Scientist: The target is an alpha/beta hydrolase from Clostridium scindens, possibly one domain of it, and the binder is an 89-residue minibinder.
Target sequence: MRYMEIPVRTECSQPYARLETYILDTPADKIRIARRPMVIICPGGGYEKLSYREGEPLAVHFMNQGYHACVLRYSVVPSRYPAALLELGMAMKLIHEHAQDWHVDTDKIILHGASAGGHLVASLGVFWHQKWLGKMLKV
Starting binder, our first parent sequence: QRLRNLLDLYASLARAAADEDVSDEELERKMEEYLRALREQVRELRGGDSSFAFIIVVPSFSDSDASYAKQERLWRLTAEILREYAFSR

Computed backbone of the complex, before any changes:
Amino acid sequence: MRYMEIPVRTECSQPYARLETYILDTPADKIRIARRPMVIICPGGGYEKLSYREGEPLAVHFMNQGYHACVLRYSVVPSRYPAALLELGMAMKLIHEHAQDWHVDTDKIILHGASAGGHLVASLGVFWHQKWLGKMLKV
Amino acid sequence: QRLRNLLDLYASLARAAADEDVSDEELERKMEEYLRALREQVRELRGGDSSFAFIIVVPSFSDSDASYAKQERLWRLTAEILREYAFSR
Repeated sequence: MRYMEIPVRTECSQPYARLETYILDTPADKIRIARRPMVIICPGGGYEKLSYREGEPLAVHFMNQGYHACVLRYSVVPSRYPAALLELGMAMKLIHEHAQDWHVDTDKIILHGASAGGHLVASLGVFWHQKWLGKMLKV
Repeated sequence: QRLRNLLDLYASLARAAADEDVSDEELERKMEEYLRALREQVRELRGGDSSFAFIIVVPSFSDSDASYAKQERLWRLTAEILREYAFSR
């Protein structure tokens, strides 16, 4: 397993904003090598804090079943909309950029949100193709 | 139709998870209804419609140890149900 902490900062982001990745090893045995699905976990906490119980412990449950996982430590107060949304968008961009190296099947990405994190992932689903989001992410 | 039903079941489960007066039996029943609806949704999406991701919203439970055990069970069962989407071709 490869654990990494990757900054996901935009102009509105808090300094702690990061993507914590839990990348499962891919064995050299290519017969059993498959690209794995990836779950992106957005913890709850009311946009005031981030629940640690809904971060790493949840990632472990998905990894135990063969998923790559990551936890988005997105900006909460005092940052405001759209900081967290842009950070989630950057996480998606990072996953696509690293998909080959991380052995991620980009057709099988799961956005998993608890409470406030659920609001966040649903928001990305609604706004994914809007021009302003693409411009803010510089892609 | 199934997506609307799933969202209604999510909302019902979220309210029950936040309510300390709800019995363990009622909470378990709502979890089973939600998980059954999720399973049906996963089977339908295997039909190959392209999307950028599969989106799942789940409730948060209270900070008690008993509520955390239920939350962990929900996490494990959700991951199992999603396997038909996540590892299919």
Structures and effects alike come from computation, the effects from interface scores; no experiment has tested them. The first candidate carries Y68F and Y85W, both on the binder's third helix. What are they likely to do to binding?

Colleague: Likely nothing, by prediction, so the parent sequence stays. Phe68 still rests against the target's Arg53, as Tyr68 did. Tyr85 uses its side chain to hydrogen-bond the backbone of target Asp107 and also covers Lys108 and Ile110. Trp85 keeps that coverage but loses the hydrogen bond. Perhaps its broad aromatic surface makes up for the loss.

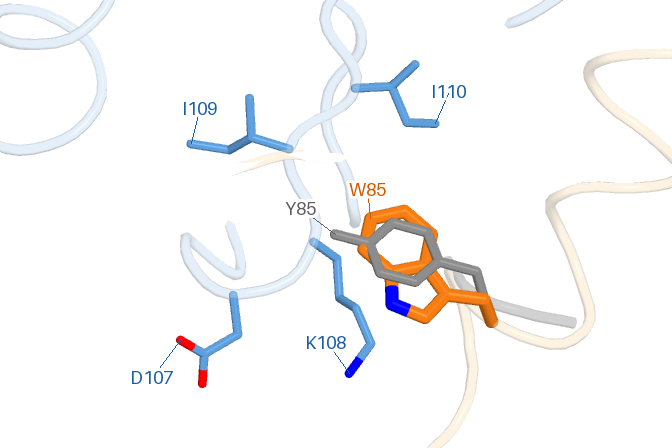
Close-up of Y85W, with the old side chain in gray, the new one in orange and target residues Asp107, Lys108, Ile109 and Ile110 in blue. Only one of the repeated predictions is pictured each time, with dashes for its possible hydrogen bonds; a bond that most other predictions lack is treated as absent in the text.

Scientist: Next, F52I, in the loop before the binder's strand, together with Y85R. What's the effect on binding?

Colleague: Negative, and the predicted loss is large. The parent sequence is kept. Phe52 sits among target residues Met92, Leu111, Leu124 and Trp128, a greasy and partly aromatic setting. With both substitutions the model no longer settles on a reliable placement, so there are no new contacts to read. Ile52 is smaller and has no ring, and Arg85 puts a charge where an aromatic side chain was; either could plausibly hurt, and the pair can't be separated.

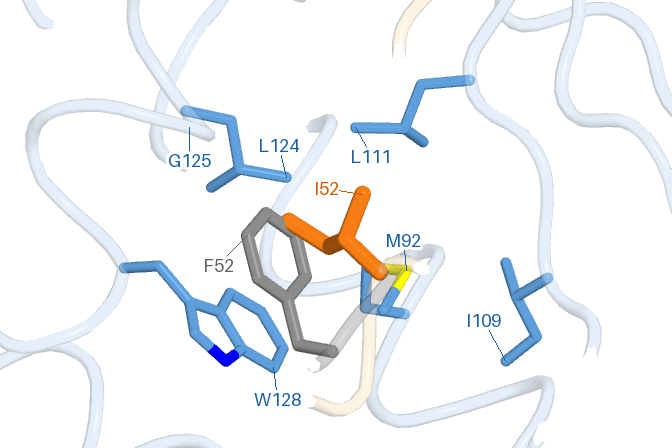
Close-up of F52I, with target residues Met92, Ile109, Leu111, Leu124, Gly125 and Trp128.

Scientist: Now I56V, in the middle of the binder's strand, with R76S on the third helix. Do they leave the affinity intact?

Colleague: No, the predicted affinity increases, so both substitutions go into the parent sequence. Val56 keeps what Ile56 had: backbone hydrogen bonds with target Leu111 and Gly113, and side-chain contact with His112. Residue 76 keeps its backbone hydrogen bond to Gln65, and the Ser76 side chain adds one to His61. That new bond may contribute, though the two changes were only tried together.

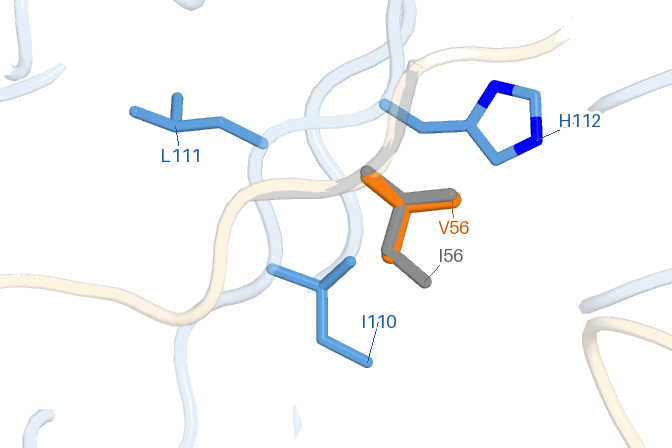
Close-up of I56V, with target residues Ile110, Leu111 and His112.

Scientist: True or false: R83Q with F87Y, both near the end of the third helix, would cost the binder some of its binding.

Colleague: True; binding is predicted to weaken, and the parent sequence stands. Gln83 preserves all of Arg83's contacts with Gln65 and Tyr67 of the target. The visible change is at 87: Phe87 lies against Pro37, Gly66 and Tyr67, whereas Tyr87 only grazes Gln65. The added hydroxyl may fit poorly in that mostly nonpolar spot.

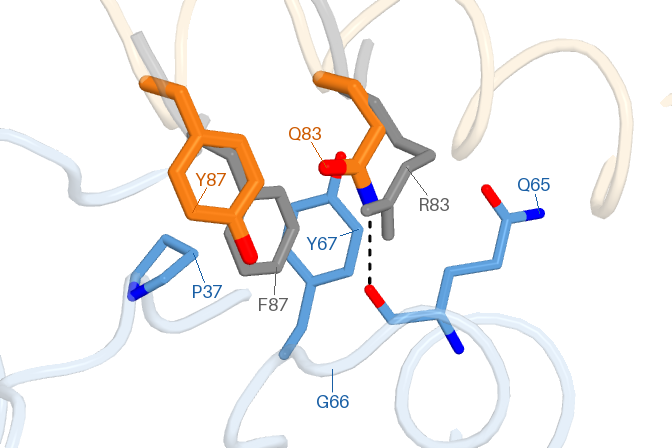
Close-up of R83Q and F87Y, with target residues Pro37, Gln65, Gly66 and Tyr67.

Scientist: Is the pair Y85V and A86E deleterious to binding?

Colleague: Yes, strongly so in the predictions, and it is dropped. In the current parent sequence, the Tyr85 side chain hydrogen-bonds the backbone of both Asp107 and Ile109, while the small Ala86 nestles against Pro37 and Tyr67. The candidate has no trustworthy placement on the target. Val85 cannot make Tyr85's side-chain hydrogen bonds, and Glu86 brings bulk and charge, so either may be at fault.

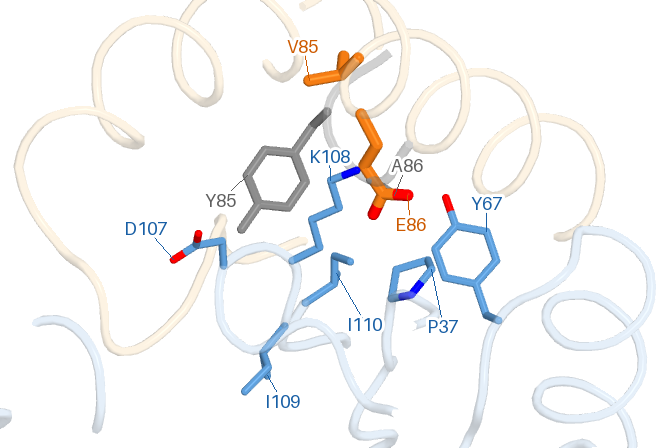
Close-up of Y85V and A86E, with target residues Pro37, Tyr67, Asp107, Lys108, Ile109 and Ile110.

Scientist: Two positively charged residues next, Y68K and E72R, one helical turn apart. What are they likely to do?

Colleague: Likely diminish binding, by a large predicted margin; the parent sequence is unchanged. Lys68 replaces an aromatic contact with a positive charge close to the target's Arg53, which probably repels it. Glu72 hydrogen-bonds target His61, and Arg72 finds no stable partner. Nearby, Trp75 loses His61, and the backbone hydrogen bonds from Asp63 to Arg53 and from Ser76 to Gln65 disappear.

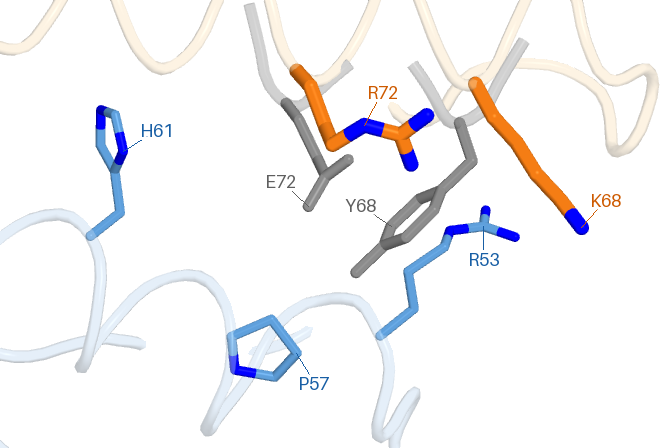
Close-up of Y68K and E72R, with target residues Arg53, Pro57 and His61.

Scientist: And R83Y with S88E, the second in the tail after the helix? The effect?

Colleague: Negative, as predicted, so neither is carried forward. Tyr83 retains the backbone hydrogen bond to Tyr67 but loses Arg83's side-chain hydrogen bond to the backbone of Gln65, along with its packing against Tyr67. That lost polar contact is a plausible cause. Glu88 touches Lys108 as lightly as Ser88 did, despite their opposite charges.

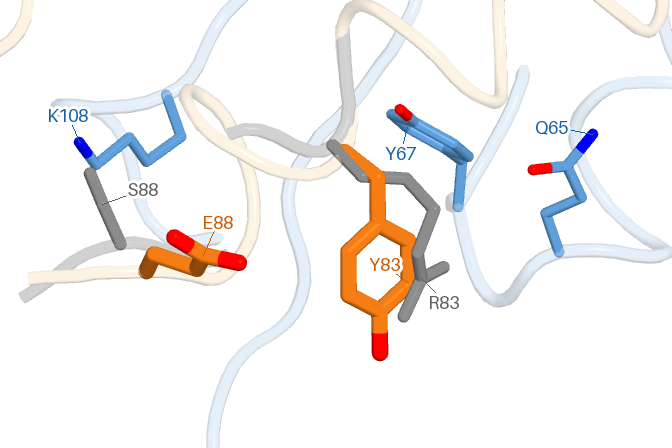
Close-up of R83Y and S88E, with target residues Gln65, Tyr67 and Lys108.

Scientist: Does V56Y, combined with R83I, leave the affinity intact?

Colleague: No, the predicted affinity drops sharply, and the parent sequence remains. The model can't place this candidate with confidence. Val56 is a compact residue facing His112 from the strand, and Tyr56 is much larger, so crowding is possible. Ile83 also gives up Arg83's polar side chain, so the blame can't be assigned.

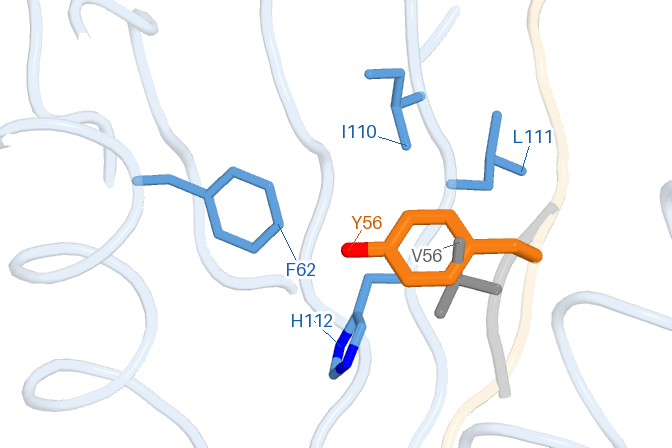
Close-up of V56Y, with target residues Phe62, Ile110, Leu111 and His112.

Scientist: True or false: L7R, on the first helix, with Y68F again, would cost the binder some of its binding.

Colleague: False; it is predicted to gain binding, and both substitutions join the parent sequence. The contacts don't explain why. Residue 7 has no lasting contact with the target as Leu or as Arg, and Phe68 meets Arg53 just as Tyr68 did.

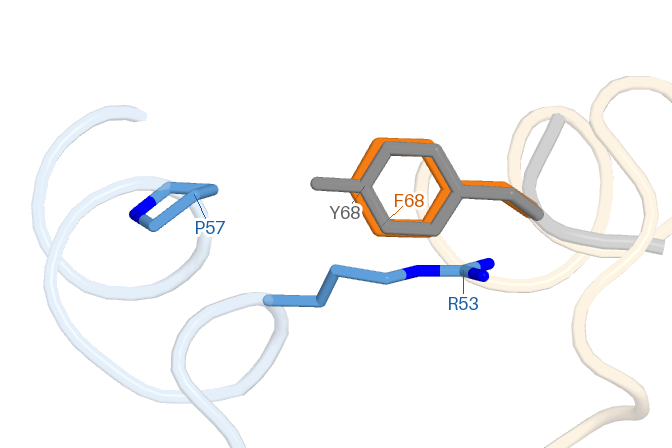
Close-up of Y68F, with target residues Arg53 and Pro57.

Scientist: Is S60T, in the loop after the strand, deleterious when paired with A86V?

Colleague: Yes, deleterious, with a large predicted loss; the parent sequence holds. Thr60 keeps the hydrogen bond to target Glu54 and adds some packing there. Val86 touches more than Ala86 did, reaching Lys108 and Ile110 as well as Pro37 and Tyr67. Yet Tyr85 loses its hydrogen bonds to the backbone of Asp107 and Ile109, and Phe87 loses Tyr67. The larger Val86 may be displacing its neighbors.

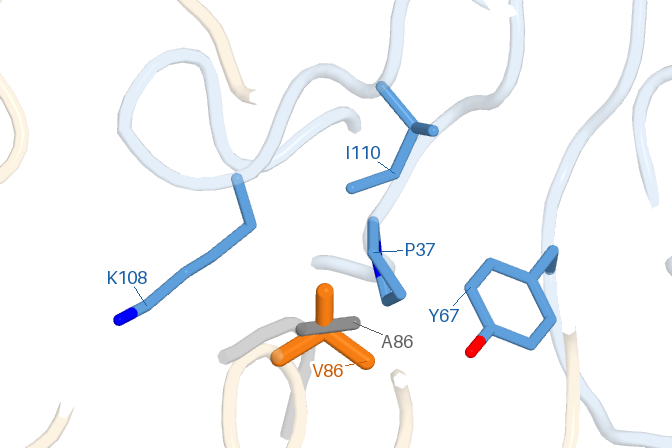
Close-up of A86V, with target residues Pro37, Tyr67, Lys108 and Ile110.

Scientist: Consider L3F, near the start of the chain, and V58S, at the end of the strand. What are they likely to do?

Colleague: Likely enhance binding, so the parent sequence takes up both. Ser58 keeps the backbone hydrogen bonds with Gly113 and Ser115 but gives up Val58's side-chain contacts with His112 and Ala114. Residue 3 has no steady contact before or after. Nothing in the contacts accounts for the predicted gain.

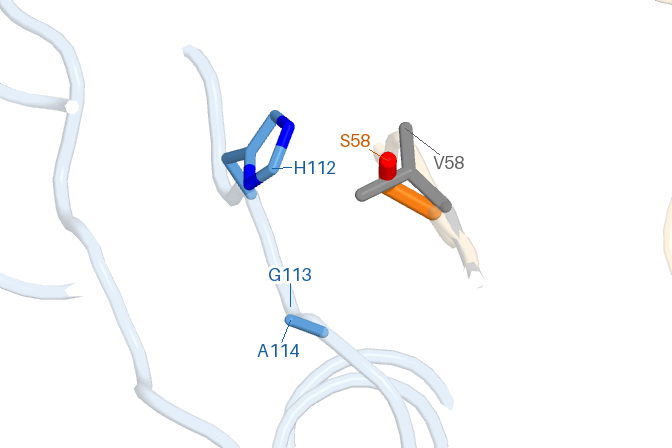
Close-up of V58S, with target residues His112, Gly113 and Ala114.

Scientist: Then S58D with F87A. The effect?

Colleague: Negative, with a large predicted loss, and the parent sequence stays. Asp58 gains a hydrogen bond to His112 but loses the backbone pairing with Ser115. Ala87 reaches none of Phe87's partners, Pro37, Gly66 and Tyr67. Ser76 and Glu80 also lose their backbone hydrogen bonds to Gln65. Losing a large aromatic side chain is a likely contributor, though position 58 changed too.

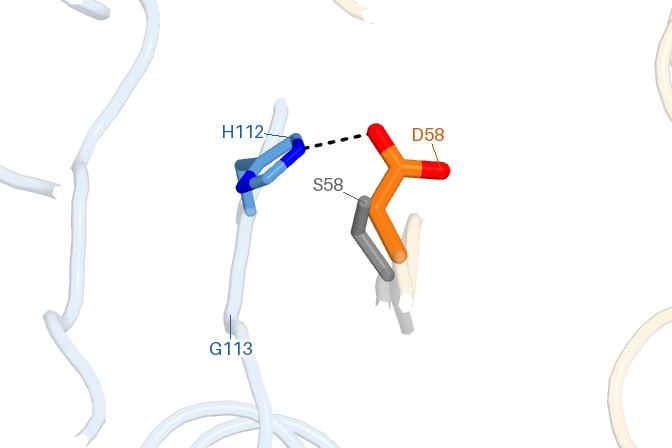
Close-up of S58D, with target residues His112 and Gly113.

Scientist: Does S64E, in the loop before the third helix, leave the affinity intact when combined with Y85A?

Colleague: No, the affinity is predicted to drop a long way, and neither is kept. Ala85 has no steady contact, so Tyr85's hydrogen bonds to Asp107 and Ile109 and its packing on Lys108 and Ile110 all vanish. Ala86 comes away from Pro37 and Tyr67. Ser64 only brushed Arg53, and Glu64 doesn't hold on to it either. The missing Tyr85 side chain is the likelier reason.

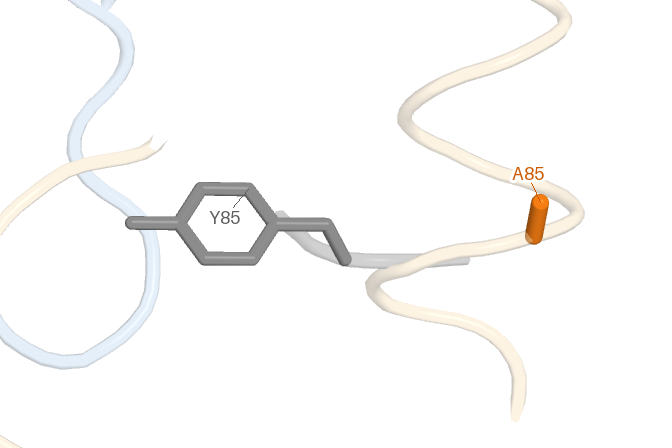
Close-up of Y85A, with the old binder laid onto the new pose; no target residue is close enough to be drawn.

Scientist: True or false: L35A, on the second helix, and D49N, in a loop, would cost the binder some of its binding.

Colleague: False; binding is predicted to be retained, though without a gain, so the parent sequence is unchanged. Neither position has steady contact with the target in either version, which fits the small effect. The only shift is that Ala79 now touches Gln65.

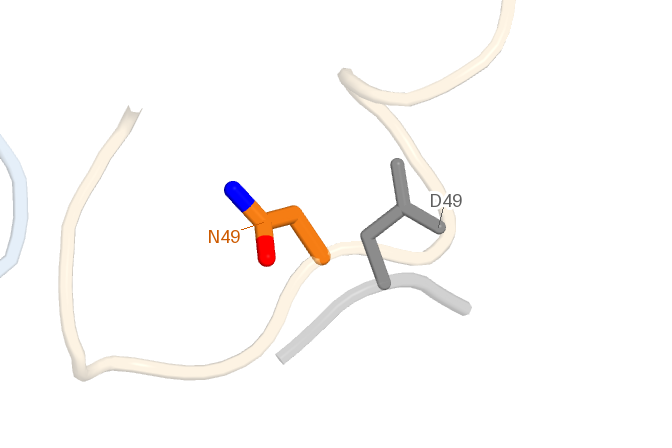
Close-up of D49N; no target residue is close enough to be drawn.

Scientist: Is F68T with T78F, both on the third helix, deleterious?

Colleague: Yes, very much so by prediction, and the parent sequence stays. Phe68 now covers Arg53 and Pro57; Thr68 offers a hydrogen bond to Arg53 but loses that packing. Phe78 moves onto His112, where Thr78 had just grazed Phe62. Farther off, Phe52 loses Leu124, and Ala53 loses Ile109 and Leu111. The smaller side chain at 68 may matter, but T78F could be responsible too.

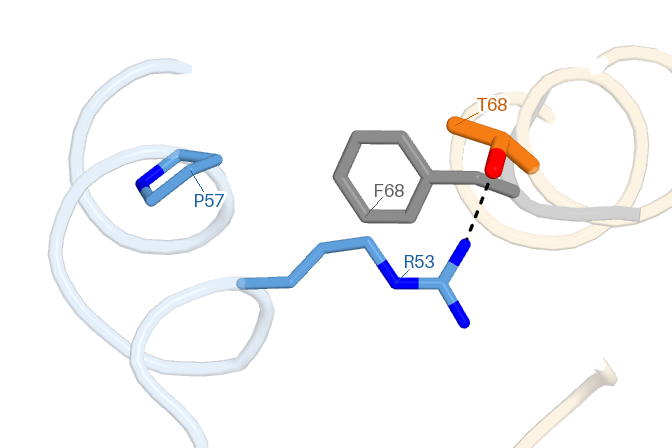
Close-up of F68T, with target residues Arg53 and Pro57.

Scientist: Now A79I, also on that helix, with Y85W once more. What are they likely to do?

Colleague: Likely nothing overall, so the parent sequence is kept. Ile79 spreads over His61, Phe62, Gln65 and Tyr67, where Ala79 packed only on Phe62. Against that, Trp85 loses the hydrogen bonds to Asp107 and Ile109, and Ser76 and Glu80 lose theirs to Gln65. Extra packing and lost polar contacts may roughly cancel.

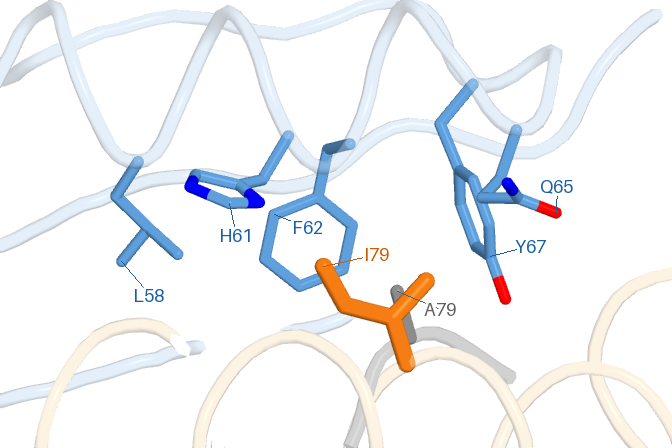
Close-up of A79I, with target residues Leu58, His61, Phe62, Gln65 and Tyr67.

Scientist: Last, E72Q and S76T. The effect?

Colleague: Neutral, by prediction, and the parent sequence stands. Gln72 and Thr76 both keep the hydrogen bonds to His61, and residue 76 keeps its backbone bond to Gln65. Both replacements remain polar and similar in size, which probably explains the match.

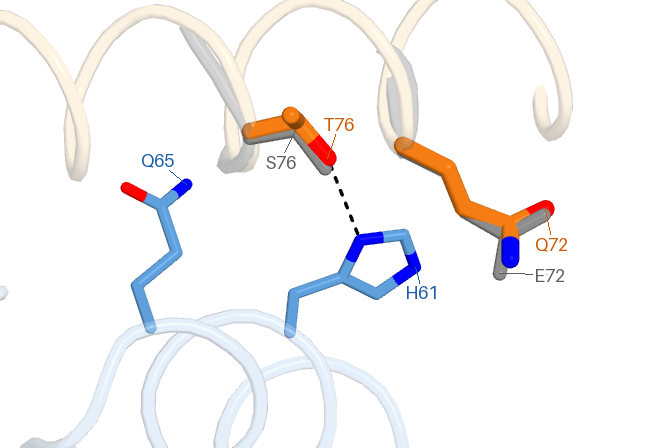
Close-up of E72Q and S76T, with target residues His61 and Gln65.

Scientist: So which design is best overall?

Colleague: The parent sequence as it now stands, with L3F, L7R, I56V, V58S, Y68F and R76S. It is predicted to bind far better than the starting design.
Final binder sequence: QRFRNLRDLYASLARAAADEDVSDEELERKMEEYLRALREQVRELRGGDSSFAFIVVSPSFSDSDASFAKQERLWSLTAEILREYAFSR

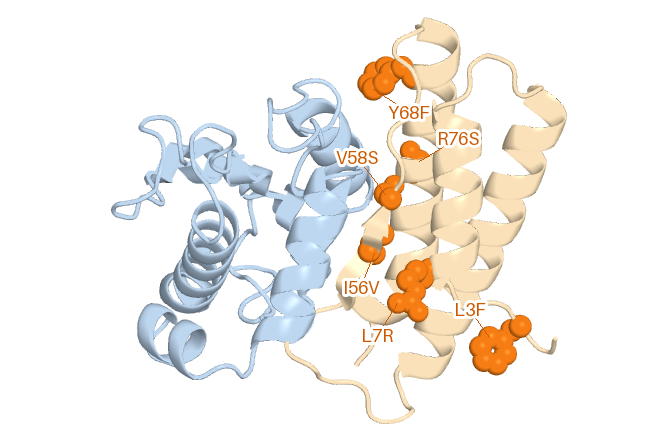
The whole final complex, with the target in pale blue, the binder in pale orange and the side chains that differ from the start as orange spheres.

Scientist: What does this target want from a binder, then?

Colleague: The predictions favor two elements working together. One is a strand, residues 54 to 58, whose backbone pairs with target residues 109 to 115. Position 56 does well with compact Val or Ile, while Tyr appears only in a failed pair. Position 58 accepts Ser; Asp was tried only alongside the loss of Phe87. Just before the strand, Phe52 fills a greasy pocket, and the one pair that replaced it did badly.

The other is the third helix. Position 68 favors an aromatic residue against Arg53; the candidates with Lys or Thr lost heavily. Positions 72 and 76 suit small or medium polar side chains that can hydrogen-bond His61. Position 85 wants a large aromatic: Trp held level with Tyr in two pairs, while Arg, Val and Ala all appeared in heavy losses. Position 86 seems to need something as small as Ala, and 87 favors Phe over Tyr or Ala. Arg83 looks worth keeping, though every change there came with a second one.

What to avoid, then, is positive charge near Arg53, bulk at 86 and the loss of aromatic surface at 85 or 87. Two of the gains, L7R with Y68F and L3F with V58S, have no explanation in the contacts, so they teach less than their outcomes suggest.